# Substitutions in a minibinder against CopC

An aspartate surrounded by arginines marks the site on our target, the copper resistance protein CopC from Deinococcus. A 93-residue minibinder meets this surface mainly through four strands. Every structure and binding outcome here is a computed best guess, not a measurement.

Target sequence: MRGAARLLALLSLTLPVPAAAHETQSAGQVQVTFSTGADDTLSTQGPTLLQFVLTGPGGDLPGCRCRLLLYQGTPSARVAPLLDVRLENLQRGVTRLELPKVAAGAYTVVLDGRPVNFGEFEAFRLRYTLTAP

Starting binder: SRRRQAAVVRRVLERLGIDLADYADADIDADADADADADADADDIDVDVDDDDDDEKWIYFEADIDGEEYEFVIFANKTPEKSGLLFYAGPLQ

Each step makes substitutions in the template, meaning the best binder so far.

## Step 1: Glutamate at 53, aspartate at 56

We put glutamate in place of Asp53, which grazes target Arg86, and aspartate in place of Glu56, which forms salt bridges with target Arg65, Arg86 and Arg114. Predicted affinity stays near baseline, and the template stands. Glu53 has no steady contact, but Asp56 still bridges to target Arg65 and Arg114, suggesting that a shorter acid can serve.

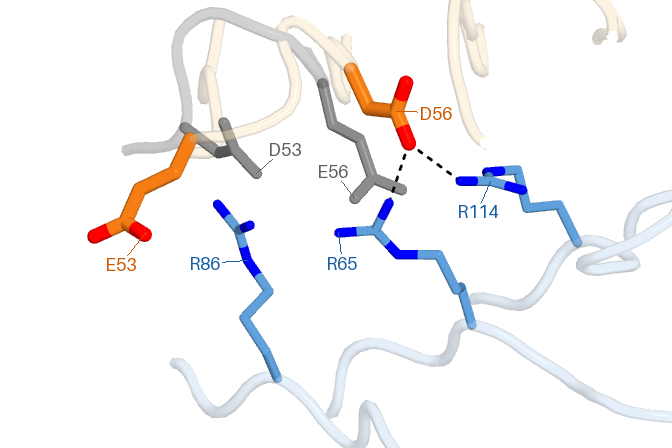
Aspartate at 56 and glutamate at 53 (orange), with the old side chains (gray) and target Arg65, Arg86 and Arg114 (blue). Each close-up shows one of several predicted models, with close polar atoms joined by dashes; only those that persist from model to model count as bonds in the text.

## Step 2: Valine at 60

On the second strand, valine goes in place of Tyr60, which rests against target Ala77 and Arg125. Predicted affinity drops sharply. The variant has no reliable bound structure, but valine may be too short to fill this space.

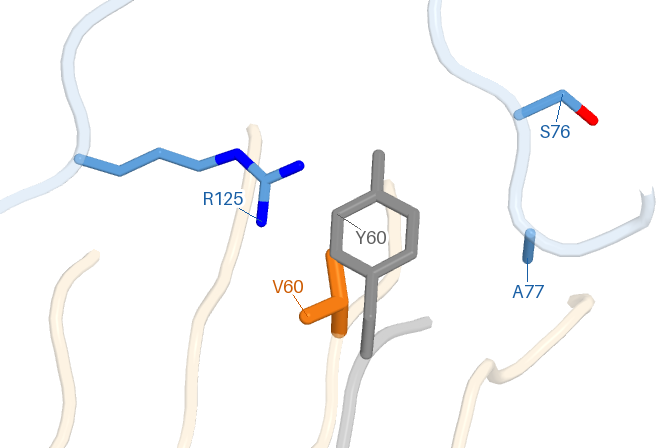
Valine at 60, with target Ser76, Ala77 and Arg125.

## Step 3: Glutamine at 58, tryptophan at 88

Glutamine goes in place of Trp58, which covers target Arg65, Cys66, Arg67 and Asp112, and tryptophan in place of Tyr88, which lies along target Ala123, Phe124 and Arg125. The model suggests far lower affinity and cannot place the binder confidently. Losing the broad ring at 58 is a plausible cause, though either substitution could contribute.

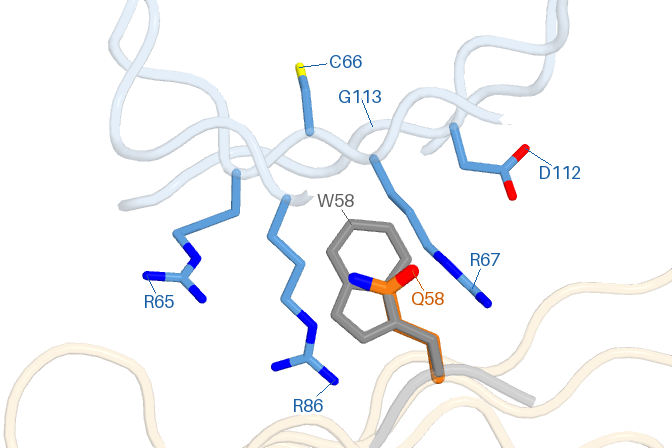
Glutamine at 58, overlaid on the template's pose, with target Arg65, Arg67 and Asp112.

## Step 4: Serine at 56, phenylalanine at 60

Serine in place of Glu56 removes a partner for target arginines, while phenylalanine in place of Tyr60 keeps a ring beside target Ala77 and Arg125. Relative to the template, the pair is predicted to strongly disfavor complex formation. No dependable pose emerges, and the lost charge cannot be separated from the lost hydroxyl.

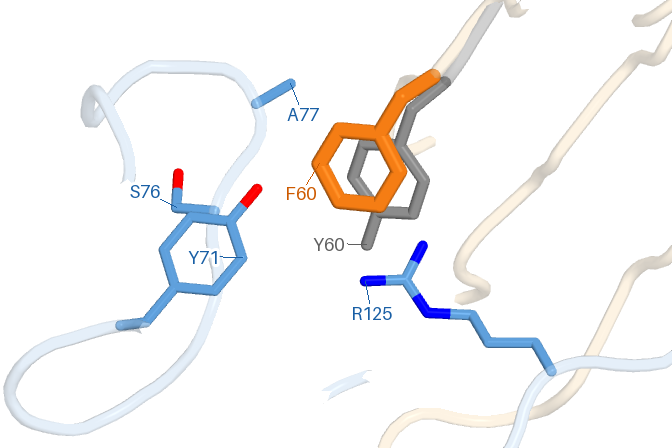
Phenylalanine at 60, with target Tyr71, Ala77 and Arg125.

## Step 5: Tyrosine at 87

On the fourth strand, tyrosine goes in place of Phe87, which only brushes target Ala123. The computed verdict is improvement, and this becomes the template. Tyr87 itself remains peripheral. Elsewhere, binder Tyr60 gains hydrogen bonds to target Arg67 and Asp112, and binder Asp52 takes over from Glu56 in pairing with target Arg86, so the benefit may be indirect.

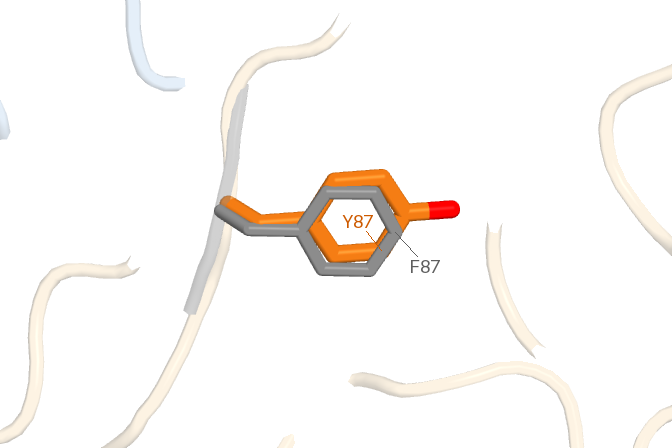
Tyrosine in place of the binder's Phe87.

## Step 6: Asparagine at 56

Asparagine goes in place of Glu56, which now bridges to target Arg65 and Arg114. Against the template, this greatly lowers predicted affinity. Asn56 still touches target Arg65, but the salt bridges vanish. Since the similarly sized aspartate is tolerated, charge probably matters more than length.

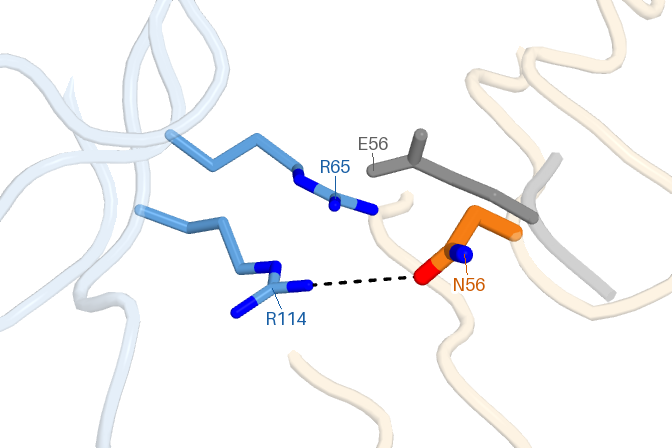
Asparagine at 56, with target Arg65 and Arg114.

## Step 7: Glutamine at 56

Glutamine in place of Glu56 offers the same target arginines a neutral side chain of matching length. Modelled affinity falls steeply, and the binder's placement becomes uncertain. Glutamate's shape without its charge appears insufficient.

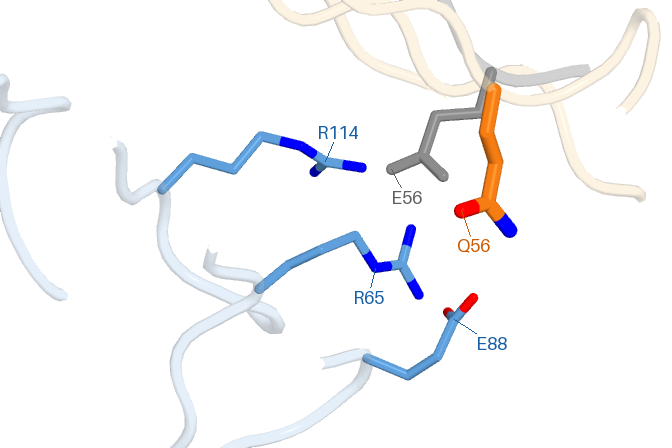
Glutamine at 56, with target Arg65, Glu88 and Arg114.

## Step 8: Tryptophan at 77, aspartate at 84

Tryptophan goes in place of Asn77, which touches target Arg114 and Phe118, and aspartate in place of Gly84, at that phenylalanine's edge. The model leaves affinity about where it was, so neither is kept. Trp77 reaches target Arg65, Arg114 and Val116. Asp84 pairs with target Arg114 while binder Glu56 loses that bridge, so gains and losses may cancel.

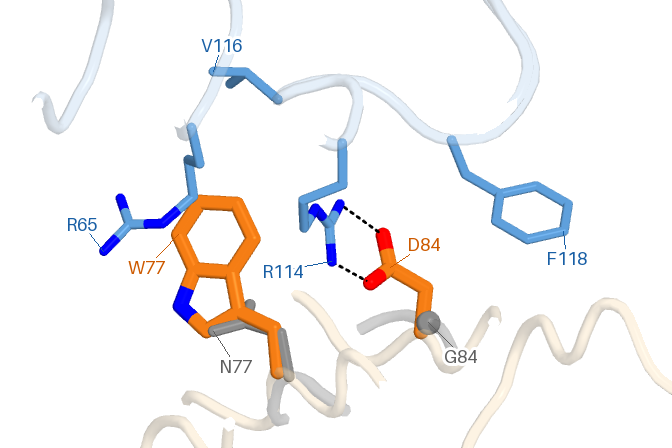
Tryptophan at 77 and aspartate at 84, with target Arg65, Arg114, Val116 and Phe118.

## Step 9: Tryptophan at 46, glutamine at 73

We put tryptophan in place of Asp46, a loop residue grazing target Arg78, and glutamine in place of Val73, which lightly touches target Asp112 and Arg125. In the prediction, this heavily disfavors complex formation. With no trustworthy pose, the contacts cannot explain why.

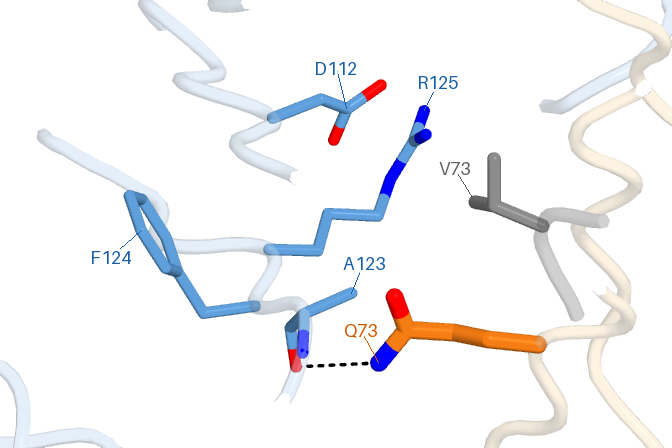
Glutamine at 73, with target Asp112 and Arg125.

## Step 10: Tyrosine at 56, lysine at 62

Tyrosine goes in place of Glu56, the partner of target Arg65 and Arg114, and lysine in place of Glu62, which skims target Ser76 and Ala77. The predicted verdict is severe impairment. Tyr56 lies against both arginines without salt bridges, and Lys62 finds no lasting partner. This fits a need for acid at 56, though lysine may also cost something.

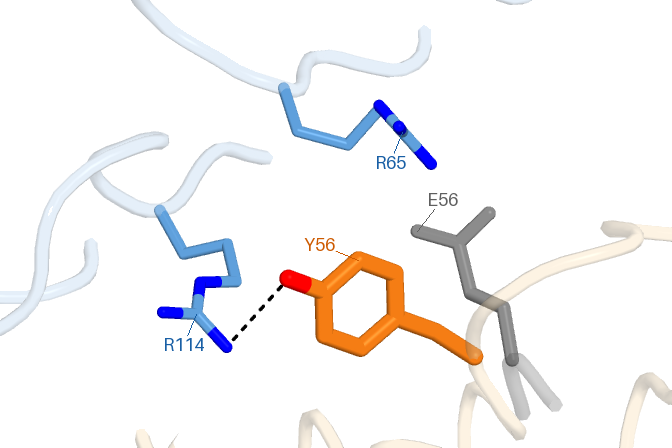
Tyrosine at 56, with target Arg65 and Arg114.

## Step 11: Leucine at 48, histidine at 85

Leucine in place of Asp48 and histidine in place of Leu85 alter residues that just reach target Ala77 and Phe118, respectively. Together they take expected affinity far below the template's. Leu48 stays marginal, while His85 settles against target Phe118. Binder Asn77 loses target Arg114 and Phe118, hinting at disturbed packing nearby.

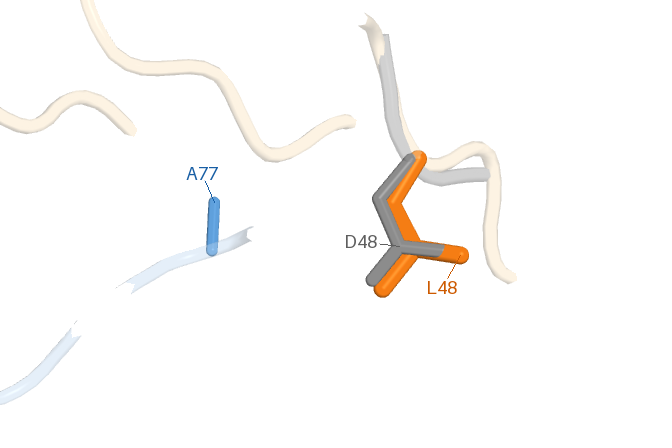
Leucine at 48, with target Ala77.

## Step 12: Glutamate at 75, glycine at 88

Glutamate goes in place of Phe75, which covers target Asp112, Gly113, Arg114 and Ala123, and glycine in place of Tyr88, which lines target residues 123 to 125. Computed affinity plunges, and no convincing complex forms. Removing both rings probably strips away packing, and target Asp112 may repel the new acid.

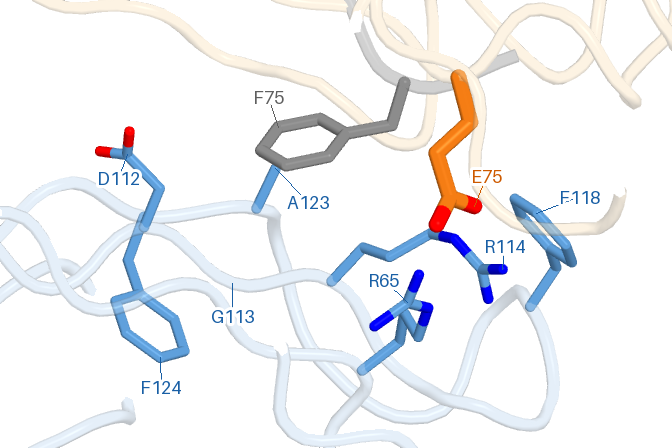
Glutamate at 75, overlaid on the template's pose, with target Asp112, Gly113, Arg114 and Ala123.

## Step 13: Glycine at 82, glutamate at 86

Glycine goes in place of Lys82, a loop residue touching target Val116, and glutamate in place of Leu86, which nestles against target Pro115, Phe118 and Ala123. The model suggests lower affinity than before. Gly82 makes no steady contact, and Glu86 retains only target Ala123. A charged group likely suits this nonpolar patch poorly.

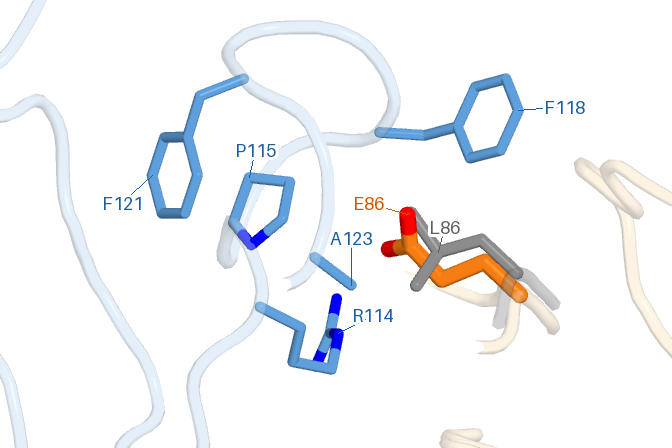
Glutamate at 86, with target Pro115, Phe118 and Ala123.

## Step 14: Arginine at 48, leucine at 60

Arginine goes in place of Asp48, on the first strand near target Ala77, and leucine in place of Tyr60, which hydrogen-bonds to target Arg67 and Asp112. The pair is predicted to favor complex formation, and both join the template.

Arg48 hydrogen-bonds to the backbone of target Val79, despite the nearby positive charge of target Arg67. Leu60 makes only glancing contacts. The backbone bond may outweigh the losses, and leucine may fill space better than valine, but neither substitution is tested alone.

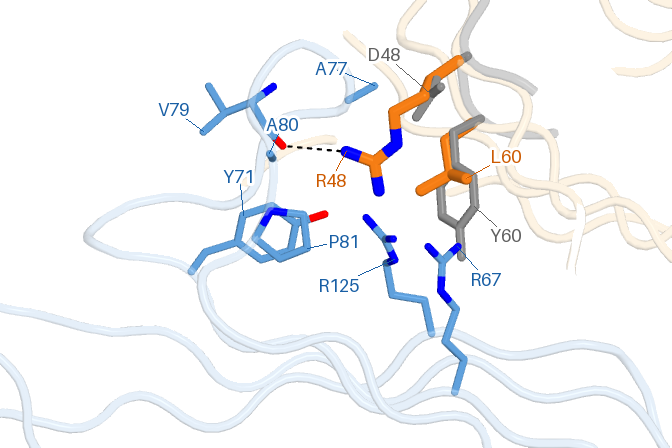
Leucine at 60 and arginine at 48, with target Arg67, Ala77, Val79 and Arg125.

## Step 15: Methionine at 88, phenylalanine at 92

We put methionine in place of Tyr88, against target residues 123 to 125, and phenylalanine in place of Leu92, a loop residue brushing target Pro75. The computed verdict is a large impairment. Met88 keeps the same neighbors and Phe92 engages target Arg125 and Arg127. However, binder Arg48 loses its backbone bond and Asp52 its bridge to target Arg65, which may explain some of the cost.

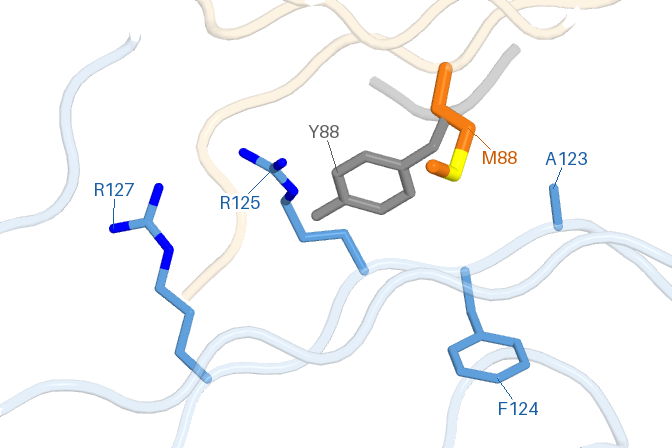
Methionine at 88, with target Ala123, Phe124 and Arg125.

## Step 16: Aspartate at 56, tryptophan at 71

Aspartate goes in place of Glu56, paired with target Arg65 and Arg114, and tryptophan in place of Glu71, paired with target Arg125 and Arg127. The model calls binding weakened. Asp56 keeps its bridges, while Trp71 trades those at 71 for packing on target residues 75 to 77 and Arg125. Given aspartate's earlier tolerance, that trade is the likelier cause.

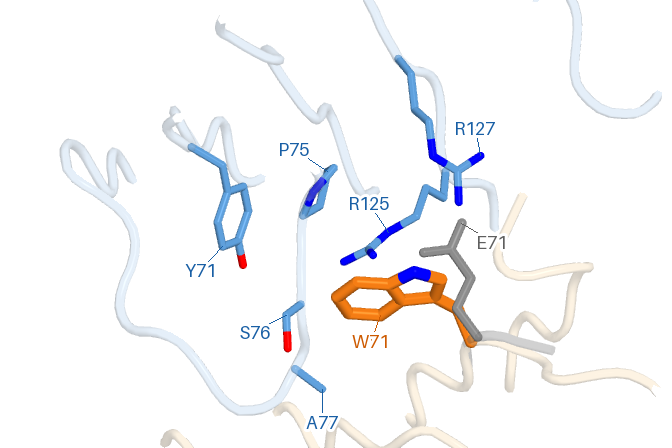
Tryptophan at 71, with target Pro75, Ala77, Arg125 and Arg127.

## Step 17: Lysine at 75

On the third strand, lysine goes in place of Phe75, the ring over target Gly113 and its neighbors. This drastically lowers predicted affinity and leaves the pose unresolved. A flat ring probably suits the space above glycine better than a positive charge beside target Arg114.

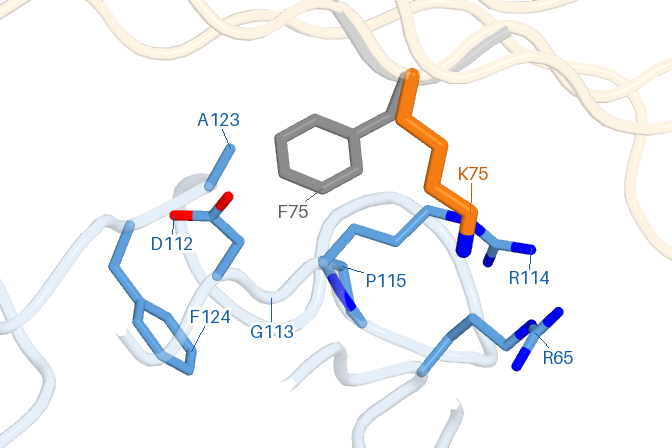
Lysine at 75, overlaid on the template's pose, with target Asp112, Gly113 and Arg114.

## Step 18: Valine at 62, tryptophan at 88

Valine goes in place of Glu62, now hydrogen-bonded to the backbone of target Ala77, and tryptophan in place of Tyr88, along target residues 123 to 125. Expected affinity declines. Trp88 keeps those neighbors, but valine's side chain cannot hydrogen-bond. Either the lost bond or the bulkier ring could be responsible.

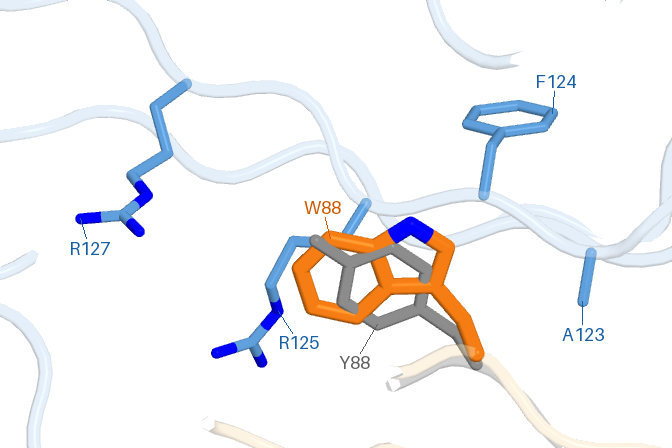
Tryptophan at 88, with target Ala123, Phe124 and Arg125.

## Step 19: Lysine at 73

Lysine goes in place of Val73, which now sits against target Asp112. The model suggests much lower affinity, with no reliable pose. Although lysine could pair with that aspartate, it may be crowded or repelled by the surrounding target arginines.

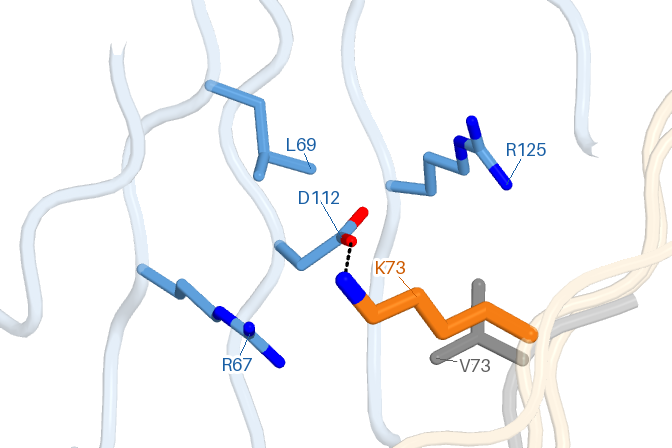
Lysine at 73, with target Arg67, Asp112 and Arg125.

## What CopC wants from a binder

The best design carries arginine in place of Asp48, leucine in place of Tyr60 and tyrosine in place of Phe87. It ranks far above the start in predicted binding, with a confidently modelled interface.

Final binder: SRRRQAAVVRRVLERLGIDLADYADADIDADADADADADADADDIDVRVDDDDDDEKWILFEADIDGEEYEFVIFANKTPEKSGLLYYAGPLQ

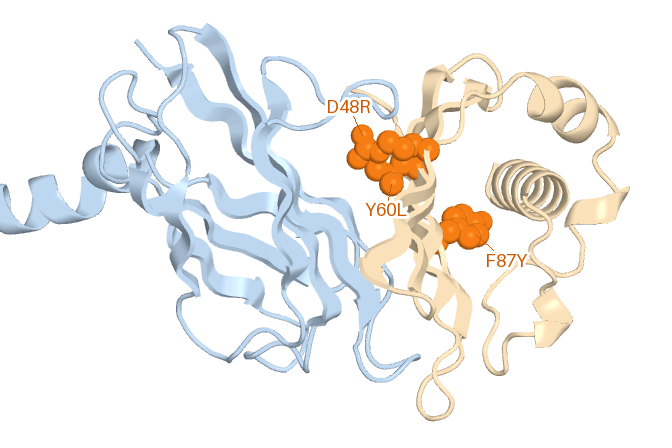
The final complex, with the target pale blue, the binder pale orange and the substituted side chains as orange spheres.

The predictions favor acids facing the target's arginines, most clearly at binder position 56 and probably at 71. They also favor flat rings across the target's strands: binder Phe75 has direct support, while the case for Trp58 and Tyr88 rests on paired substitutions. A small nonpolar residue at 73 and leucine at 86 appear to complete the packing. Around this core, they favor tyrosine at 87 and arginine at 48 together with leucine at 60.

They argue against neutralizing position 56, putting lysine at 73 or 75, or shrinking 60 to valine. Adding a large ring is no shortcut either, since variants that gain packing while losing salt bridges fare no better in the model.